Q: The site on this target, a cation diffusion facilitator family protein, features a proline in a loop just past a helix. How does the starting nanobody meet it?

Target: MLAFTAFLLARETKGLLIGEPAHAHVTDSLLRIAASDPDVRAANGVFTMQMGPNQVVAALSAEFEDSRTTPQIEACVGRIEAAAKQQHPELTALFIKPQTPETWRAQRAQIESGAKTE

Starting binder: QVQLVESGGALVQPGGSLRLSCAASGFTLSDSNLRWYRQAPGKEREWVAGMYIVTNSISYEDSVKGRFTISRDDARNTVYLQMNSLKPEDTAVYYCNVNSIGNYWGQGTQVTVSS

A: That proline, target Pro38, lies against binder Trp47 and Tyr52. Nearby, binder Arg35 hydrogen-bonds to the backbone of target Val40 and Arg41, and binder Tyr37 to target Glu65. All structures and outcomes here come from computed predictions, not from measurements.

Q: What happens when the binder takes valine 54 to leucine in CDR2 and serine 100 to phenylalanine in CDR3?

A: The modelled interaction gets much weaker. Val54 rests against target Arg32, Ile33 and Ser36, while Ser100 only grazes that helix. The mutant has no reliable placement, so neither mutation can be singled out. The starting binder remains the baseline.

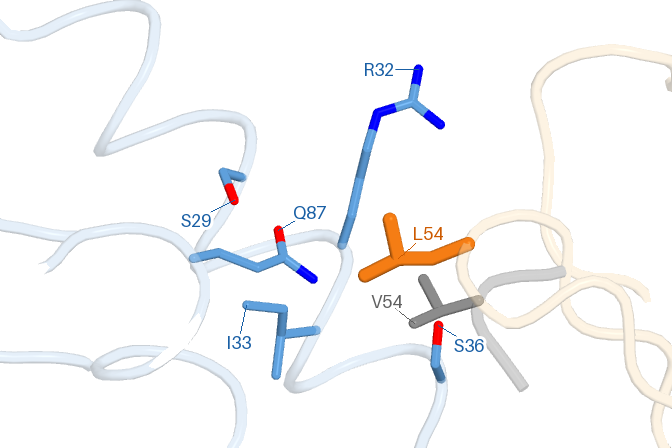
Valine 54 to leucine near target Arg32, Ile33 and Ser36, with the old side chain gray, the new one orange and target residues blue. The close-ups each come from a single predicted structure, whose polar contacts are dashed; only those that persist from model to model count as bonds in the text.

Q: And serine 100 to isoleucine alone?

A: The modelled interaction gets much stronger, and this design becomes the baseline. Ile100 packs against target Arg32, probably because its branched hydrocarbon suits the nonpolar stem of arginine better than a small hydroxyl does. Elsewhere, binder Ser59 gains contact with target Pro38, while binder Asn99 loses its hydrogen bond to the backbone of target Arg41.

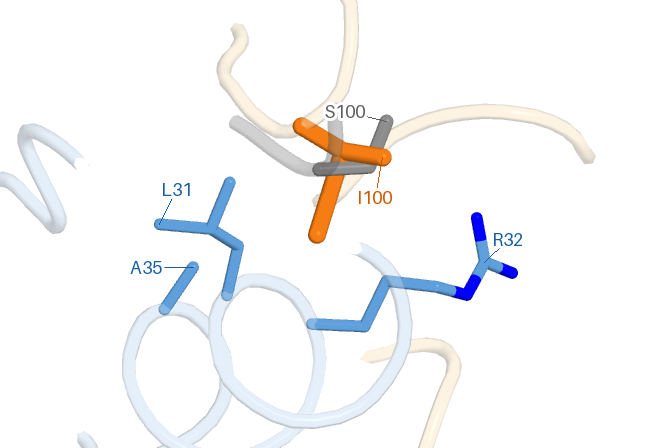
Serine 100 to isoleucine, with target Leu31, Arg32 and Ala35.

Q: What about tyrosine 52 to asparagine, in CDR2?

A: That weakens the modelled interaction sharply. The tyrosine covers target Ser36 and Pro38, and with asparagine no dependable complex emerges. The short amide may leave the proline too exposed in this setting.

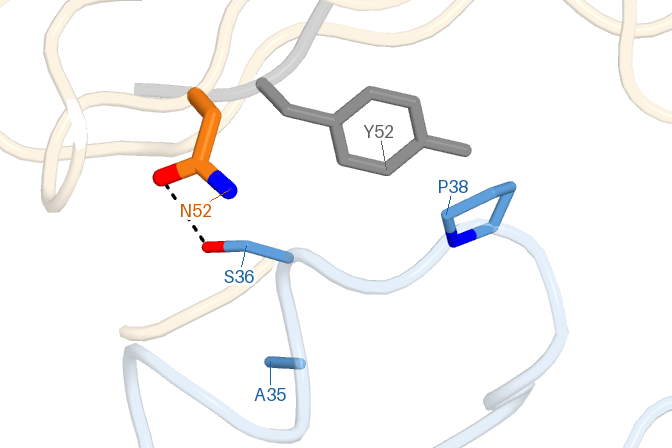
Tyrosine 52 to asparagine, with target Ala35, Ser36 and Pro38.

Q: How does serine 57 to tyrosine, in the same loop, fare?

A: The modelled interaction is far weaker than the baseline's. Ser57 has no consistent contact to lose, and the mutant's position is uncertain, so the contacts offer no explanation.

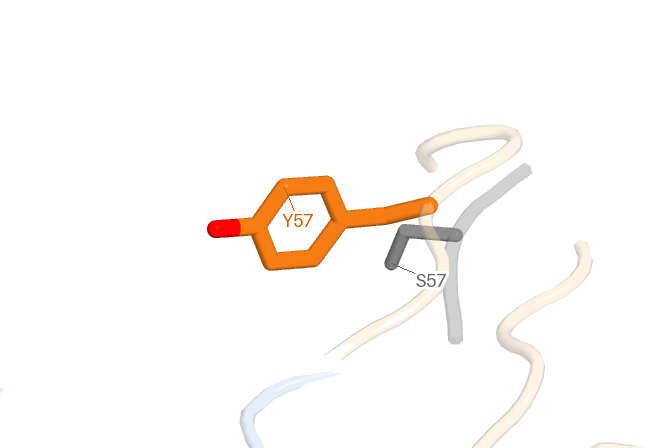
Serine 57 to tyrosine, with no target residue near enough to draw.

Q: Suppose a design pairs tyrosine 52 to phenylalanine with isoleucine 100 to arginine?

A: Its modelled interaction is much weaker, with no trustworthy pose. Phenylalanine drops the hydroxyl from the ring lying on target Ser36 and Pro38. Arginine brings positive charge where isoleucine meets target Arg32, so repulsion is plausible, though the effects are not separated.

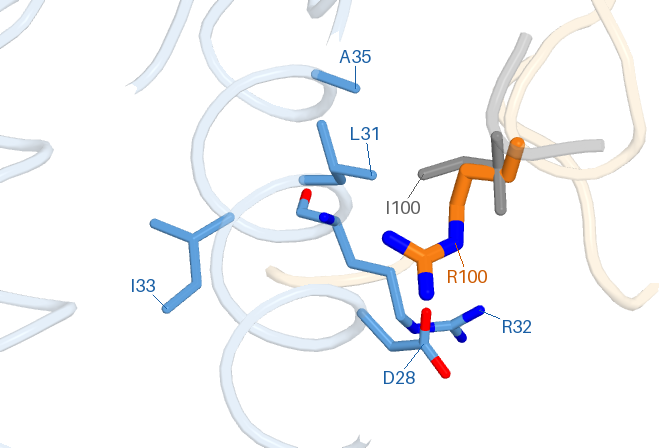
Isoleucine 100 to arginine, laid onto the baseline pose near target Asp28, Arg32 and Ala35.

Q: What of tyrosine 52 to leucine with asparagine 99 to tyrosine, in CDR3?

A: The pair greatly weakens the modelled interaction. It removes the ring from target Ser36 and Pro38 and adds bulk where binder Asn99 brushes target Ala35 and Arg41. Where the new side chains settle is unclear.

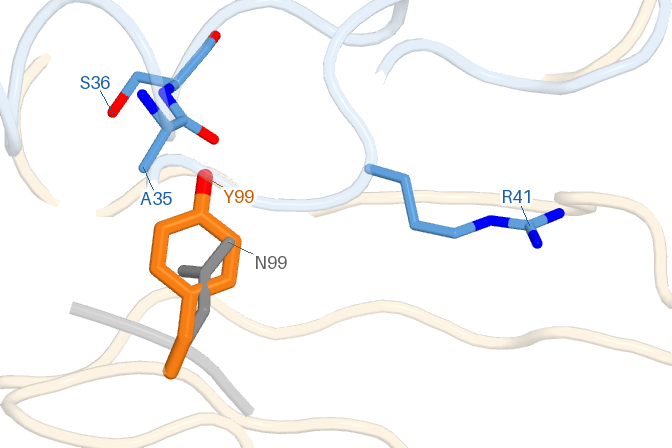
Asparagine 99 to tyrosine, overlaid on the baseline pose with target Ala35, Ser36 and Arg41.

Q: And arginine 35 to lysine in CDR1, with serine 59 to phenylalanine in CDR2?

A: The modelled interaction gets far weaker. Yet Lys35 keeps arginine's hydrogen bonds to the backbone of target Val40 and Arg41, and Phe59 touches target Pro38 as serine does. The partners are unchanged, so they do not account for the loss.

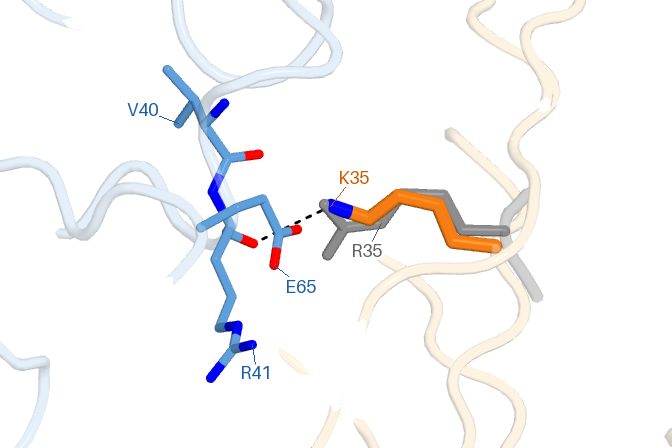
Arginine 35 to lysine, with target Val40, Arg41 and Glu65.

Q: What follows from isoleucine 53 to valine plus valine 54 to arginine, both in CDR2?

A: A much weaker modelled interaction, without a settled arrangement. In the baseline, Ile53 skims target Arg32 and Ser36, and Val54 packs against them. Another arginine beside target Arg32 could be repelled, but the neighbouring mutation may contribute too.

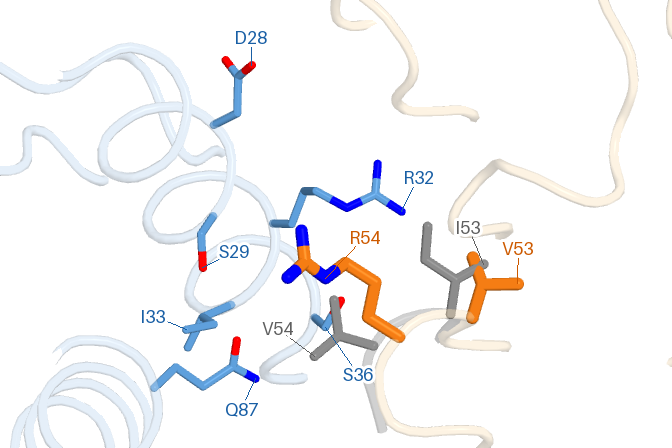
Isoleucine 53 to valine and valine 54 to arginine, laid onto the baseline pose near target Arg32, Ile33 and Ser36.

Q: What if tyrosine 52 to asparagine and serine 57 to tyrosine come together?

A: The modelled interaction gets stronger, and both mutations join Ile100 in the baseline. Asn52 keeps contact with target Ser36, while Tyr57 takes over target Pro38 and reaches target Arg79, packing against it and hydrogen-bonding to it.

The binder also shifts. Its Trp47 meets target Arg68, and its Ser59 hydrogen-bonds to target Asp39 and Arg68. Binder Glu44 no longer sits close to the like charge of target Asp66, although hydrogen bonds from binder Asn33 to target Ser36 and from the binder Arg45 backbone to target Arg41 are lost.

Each mutation alone is strongly disfavored, so the gain belongs to the pair. Perhaps shrinking position 52 makes room for the new ring, which then restores cover over the proline.

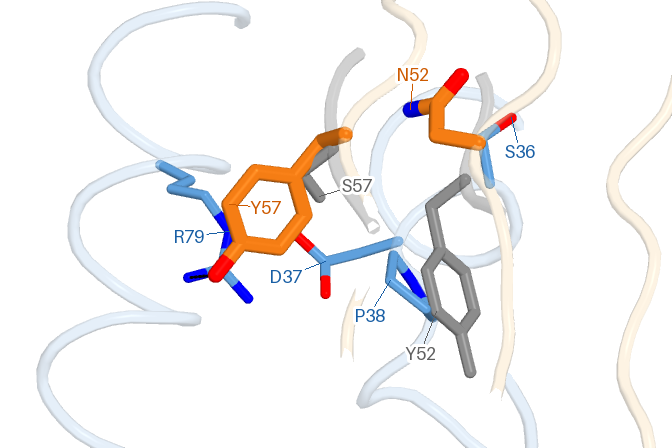
Tyrosine 52 to asparagine and serine 57 to tyrosine, with the old binder laid onto the new pose near target Ser36, Pro38 and Arg79.

Q: How about valine 54 to alanine with isoleucine 101 to valine, in CDR3?

A: This strengthens the modelled interaction, and both are carried into the baseline. Each trims a nonpolar side chain, but neither position touches the target consistently before or after, so the contacts leave the gain unexplained.

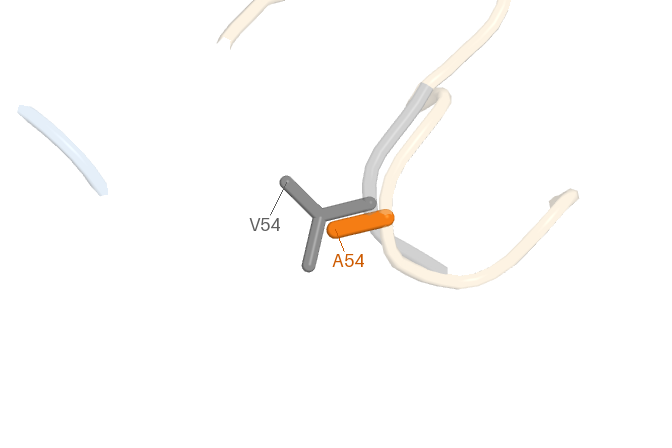
Valine 54 to alanine, with no target residue within drawing range.

Q: What do tyrosine 57 to methionine and isoleucine 100 to aspartate do?

A: They make the modelled interaction much weaker and the pose uncertain. Methionine lacks the ring and hydroxyl that Tyr57 offers target Pro38 and Arg79. Ile100 now lies against target Ala35 and Ser36, where a charged aspartate may be costly to bury. Either could be responsible.

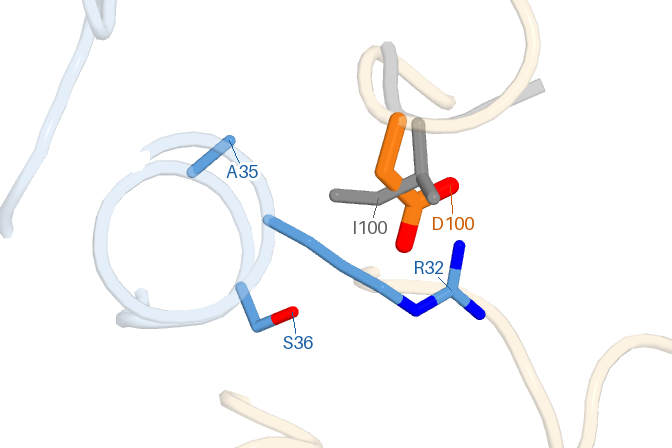
Isoleucine 100 to aspartate, placed on the baseline pose with target Arg32, Ala35 and Ser36.

Q: And asparagine 52 to histidine with serine 59 to proline?

A: The modelled interaction weakens greatly, and no clear binding mode appears. Histidine enlarges the residue touching target Ser36. Proline restricts the backbone and cannot reproduce serine's hydrogen bonding to target Asp39 and Arg68, which may be part of the cost.

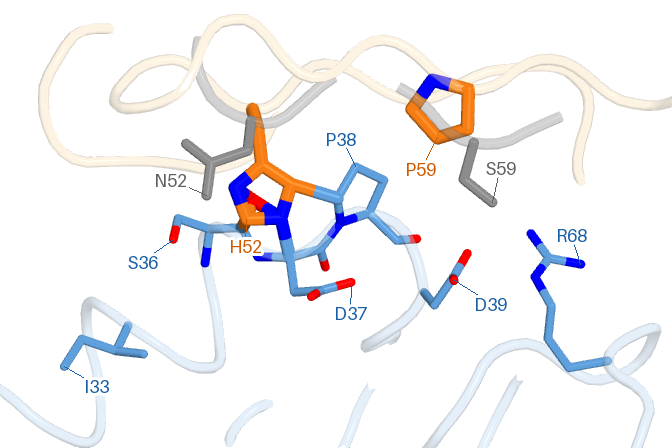
Asparagine 52 to histidine and serine 59 to proline, with target Ser36, Pro38, Asp39 and Arg68.

Q: In CDR1, what comes of serine 32 to phenylalanine with arginine 35 to aspartate?

A: A far weaker modelled interaction, with the binder's placement unresolved. Binder Ser32 has no lasting contact, but Arg35 bonds to the backbone of target Val40 and Arg41 and now forms a salt bridge with target Glu65. A short, negative aspartate would probably forfeit all of that.

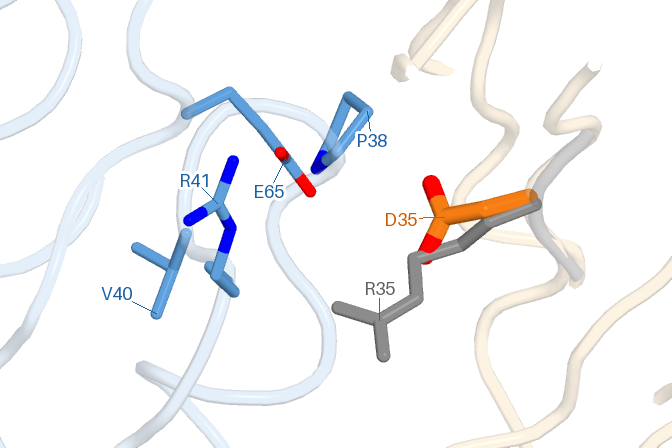
Arginine 35 to aspartate, laid onto the baseline pose with target Val40, Arg41 and Glu65.

Q: How does asparagine 52 to phenylalanine with asparagine 99 to glutamine compare?

A: Its modelled interaction is much weaker. Asn52 sits against target Ser36, and Asn99 again hydrogen-bonds to the backbone of target Arg41 in this baseline. A ring might crowd binder Tyr57, or a longer amide might misalign that bond, but there is no reliable structure to decide.

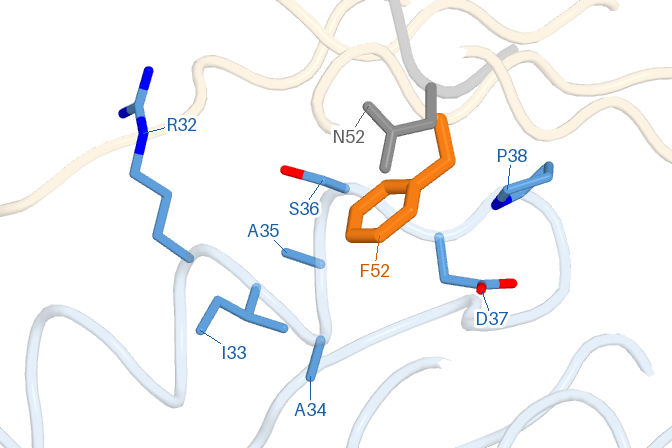
Asparagine 52 to phenylalanine, overlaid on the baseline pose near target Ser36, Asp37 and Pro38.

Q: What about glycine 50 to aspartate, in CDR2, with isoleucine 100 to valine?

A: The modelled interaction gets far weaker, and the pose is doubtful. Gly50 lies at the edge of target Pro38, possibly leaving little room for a charged side chain. Valine also shortens the residue packed against target Ala35 and Ser36.

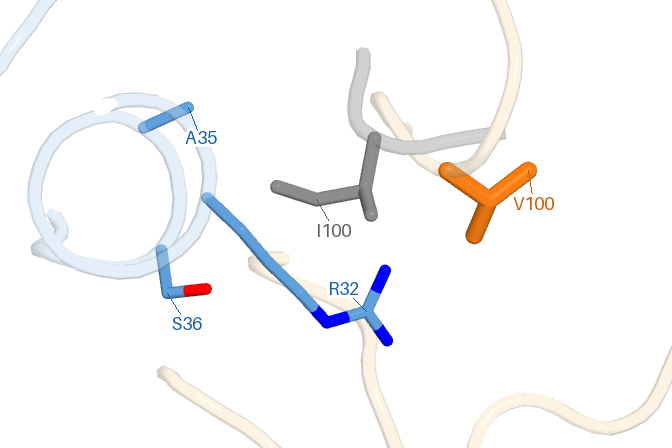
Isoleucine 100 to valine, placed on the baseline pose with target Arg32, Ala35 and Ser36.

Q: And aspartate 31 to glutamine, in CDR1, with glycine 50 to methionine?

A: Here too the modelled interaction weakens sharply, leaving no credible pose. Asp31 bonds to target Arg32 through its own backbone, which glutamine could in principle preserve. That hints at crowding by methionine near target Pro38, though this design does not isolate it.

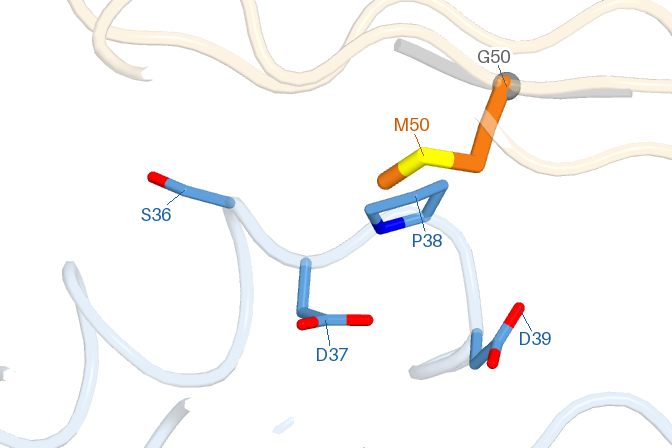
Glycine 50 to methionine, laid onto the baseline pose near target Asp37, Pro38 and Asp39.

Q: What results from asparagine 33 to phenylalanine, in CDR1, with isoleucine 100 to valine?

A: The modelled interaction becomes much weaker, and the binder cannot be placed with confidence. Asn33 hydrogen-bonds to the backbone of target Ala35 and touches target Ser36. Phenylalanine's side chain cannot make that bond, and valine may loosen packing on the same patch.

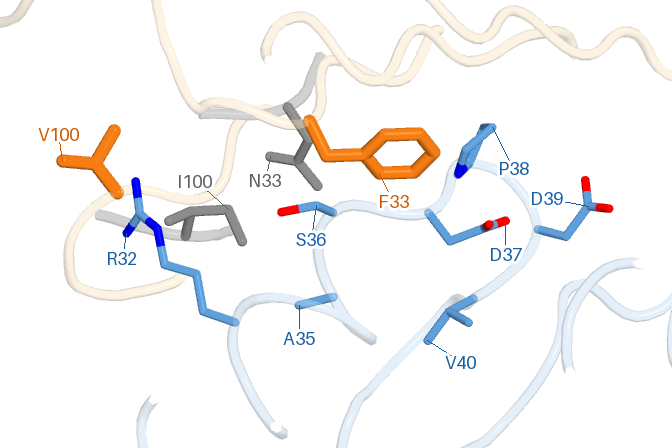
Asparagine 33 to phenylalanine and isoleucine 100 to valine, overlaid on the baseline pose near target Arg32, Ala35 and Ser36.

Q: Which design is best overall?

A: The one combining tyrosine 52 to asparagine, valine 54 to alanine, serine 57 to tyrosine, serine 100 to isoleucine and isoleucine 101 to valine. Its modelled interaction is much stronger than the starting binder's, and its interface is confidently predicted.

Final binder: QVQLVESGGALVQPGGSLRLSCAASGFTLSDSNLRWYRQAPGKEREWVAGMNIATNYISYEDSVKGRFTISRDDARNTVYLQMNSLKPEDTAVYYCNVNIVGNYWGQGTQVTVSS

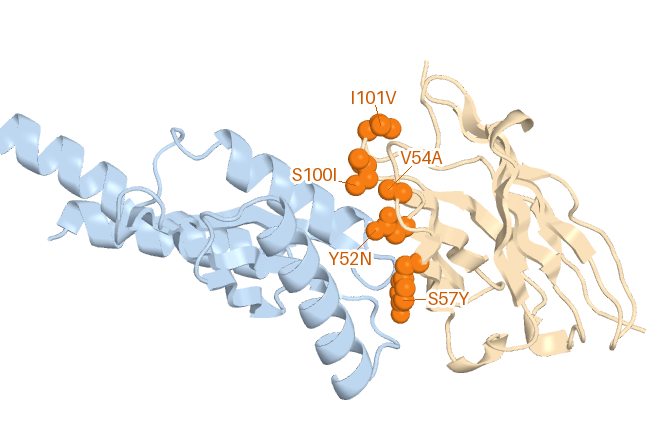
The whole final complex, with the target pale blue, the binder pale orange and side chains that differ from the start as orange spheres.

Q: So what does this target want from a binder?

A: The predictions favor an aromatic ring on target Pro38, best supplied here by binder Tyr57, which also reaches target Arg79, together with the smaller Asn52. Against the helix at target Ala35 and Ser36, they favor nonpolar Ile100, the only mutation shown to help by itself.

Around these, the favored design keeps polar side chains that bond to the target backbone: binder Asn33, Arg35 and Asn99. Binder Arg35, Tyr37 and Trp47 gather around target Glu65, while binder Ser59 bonds to target Asp39 and Arg68. The framework engages target Arg68 too, through the Tyr60 backbone and a salt bridge from Asp62.

The predictions disfavor removing the ring at binder position 52, or adding one at 57, without the partner mutation. More tentatively, since the evidence comes from paired mutations, they argue against charge at 100, larger residues at 50 or 54, and replacing Asn33, Arg35, Ser59 or Asn99.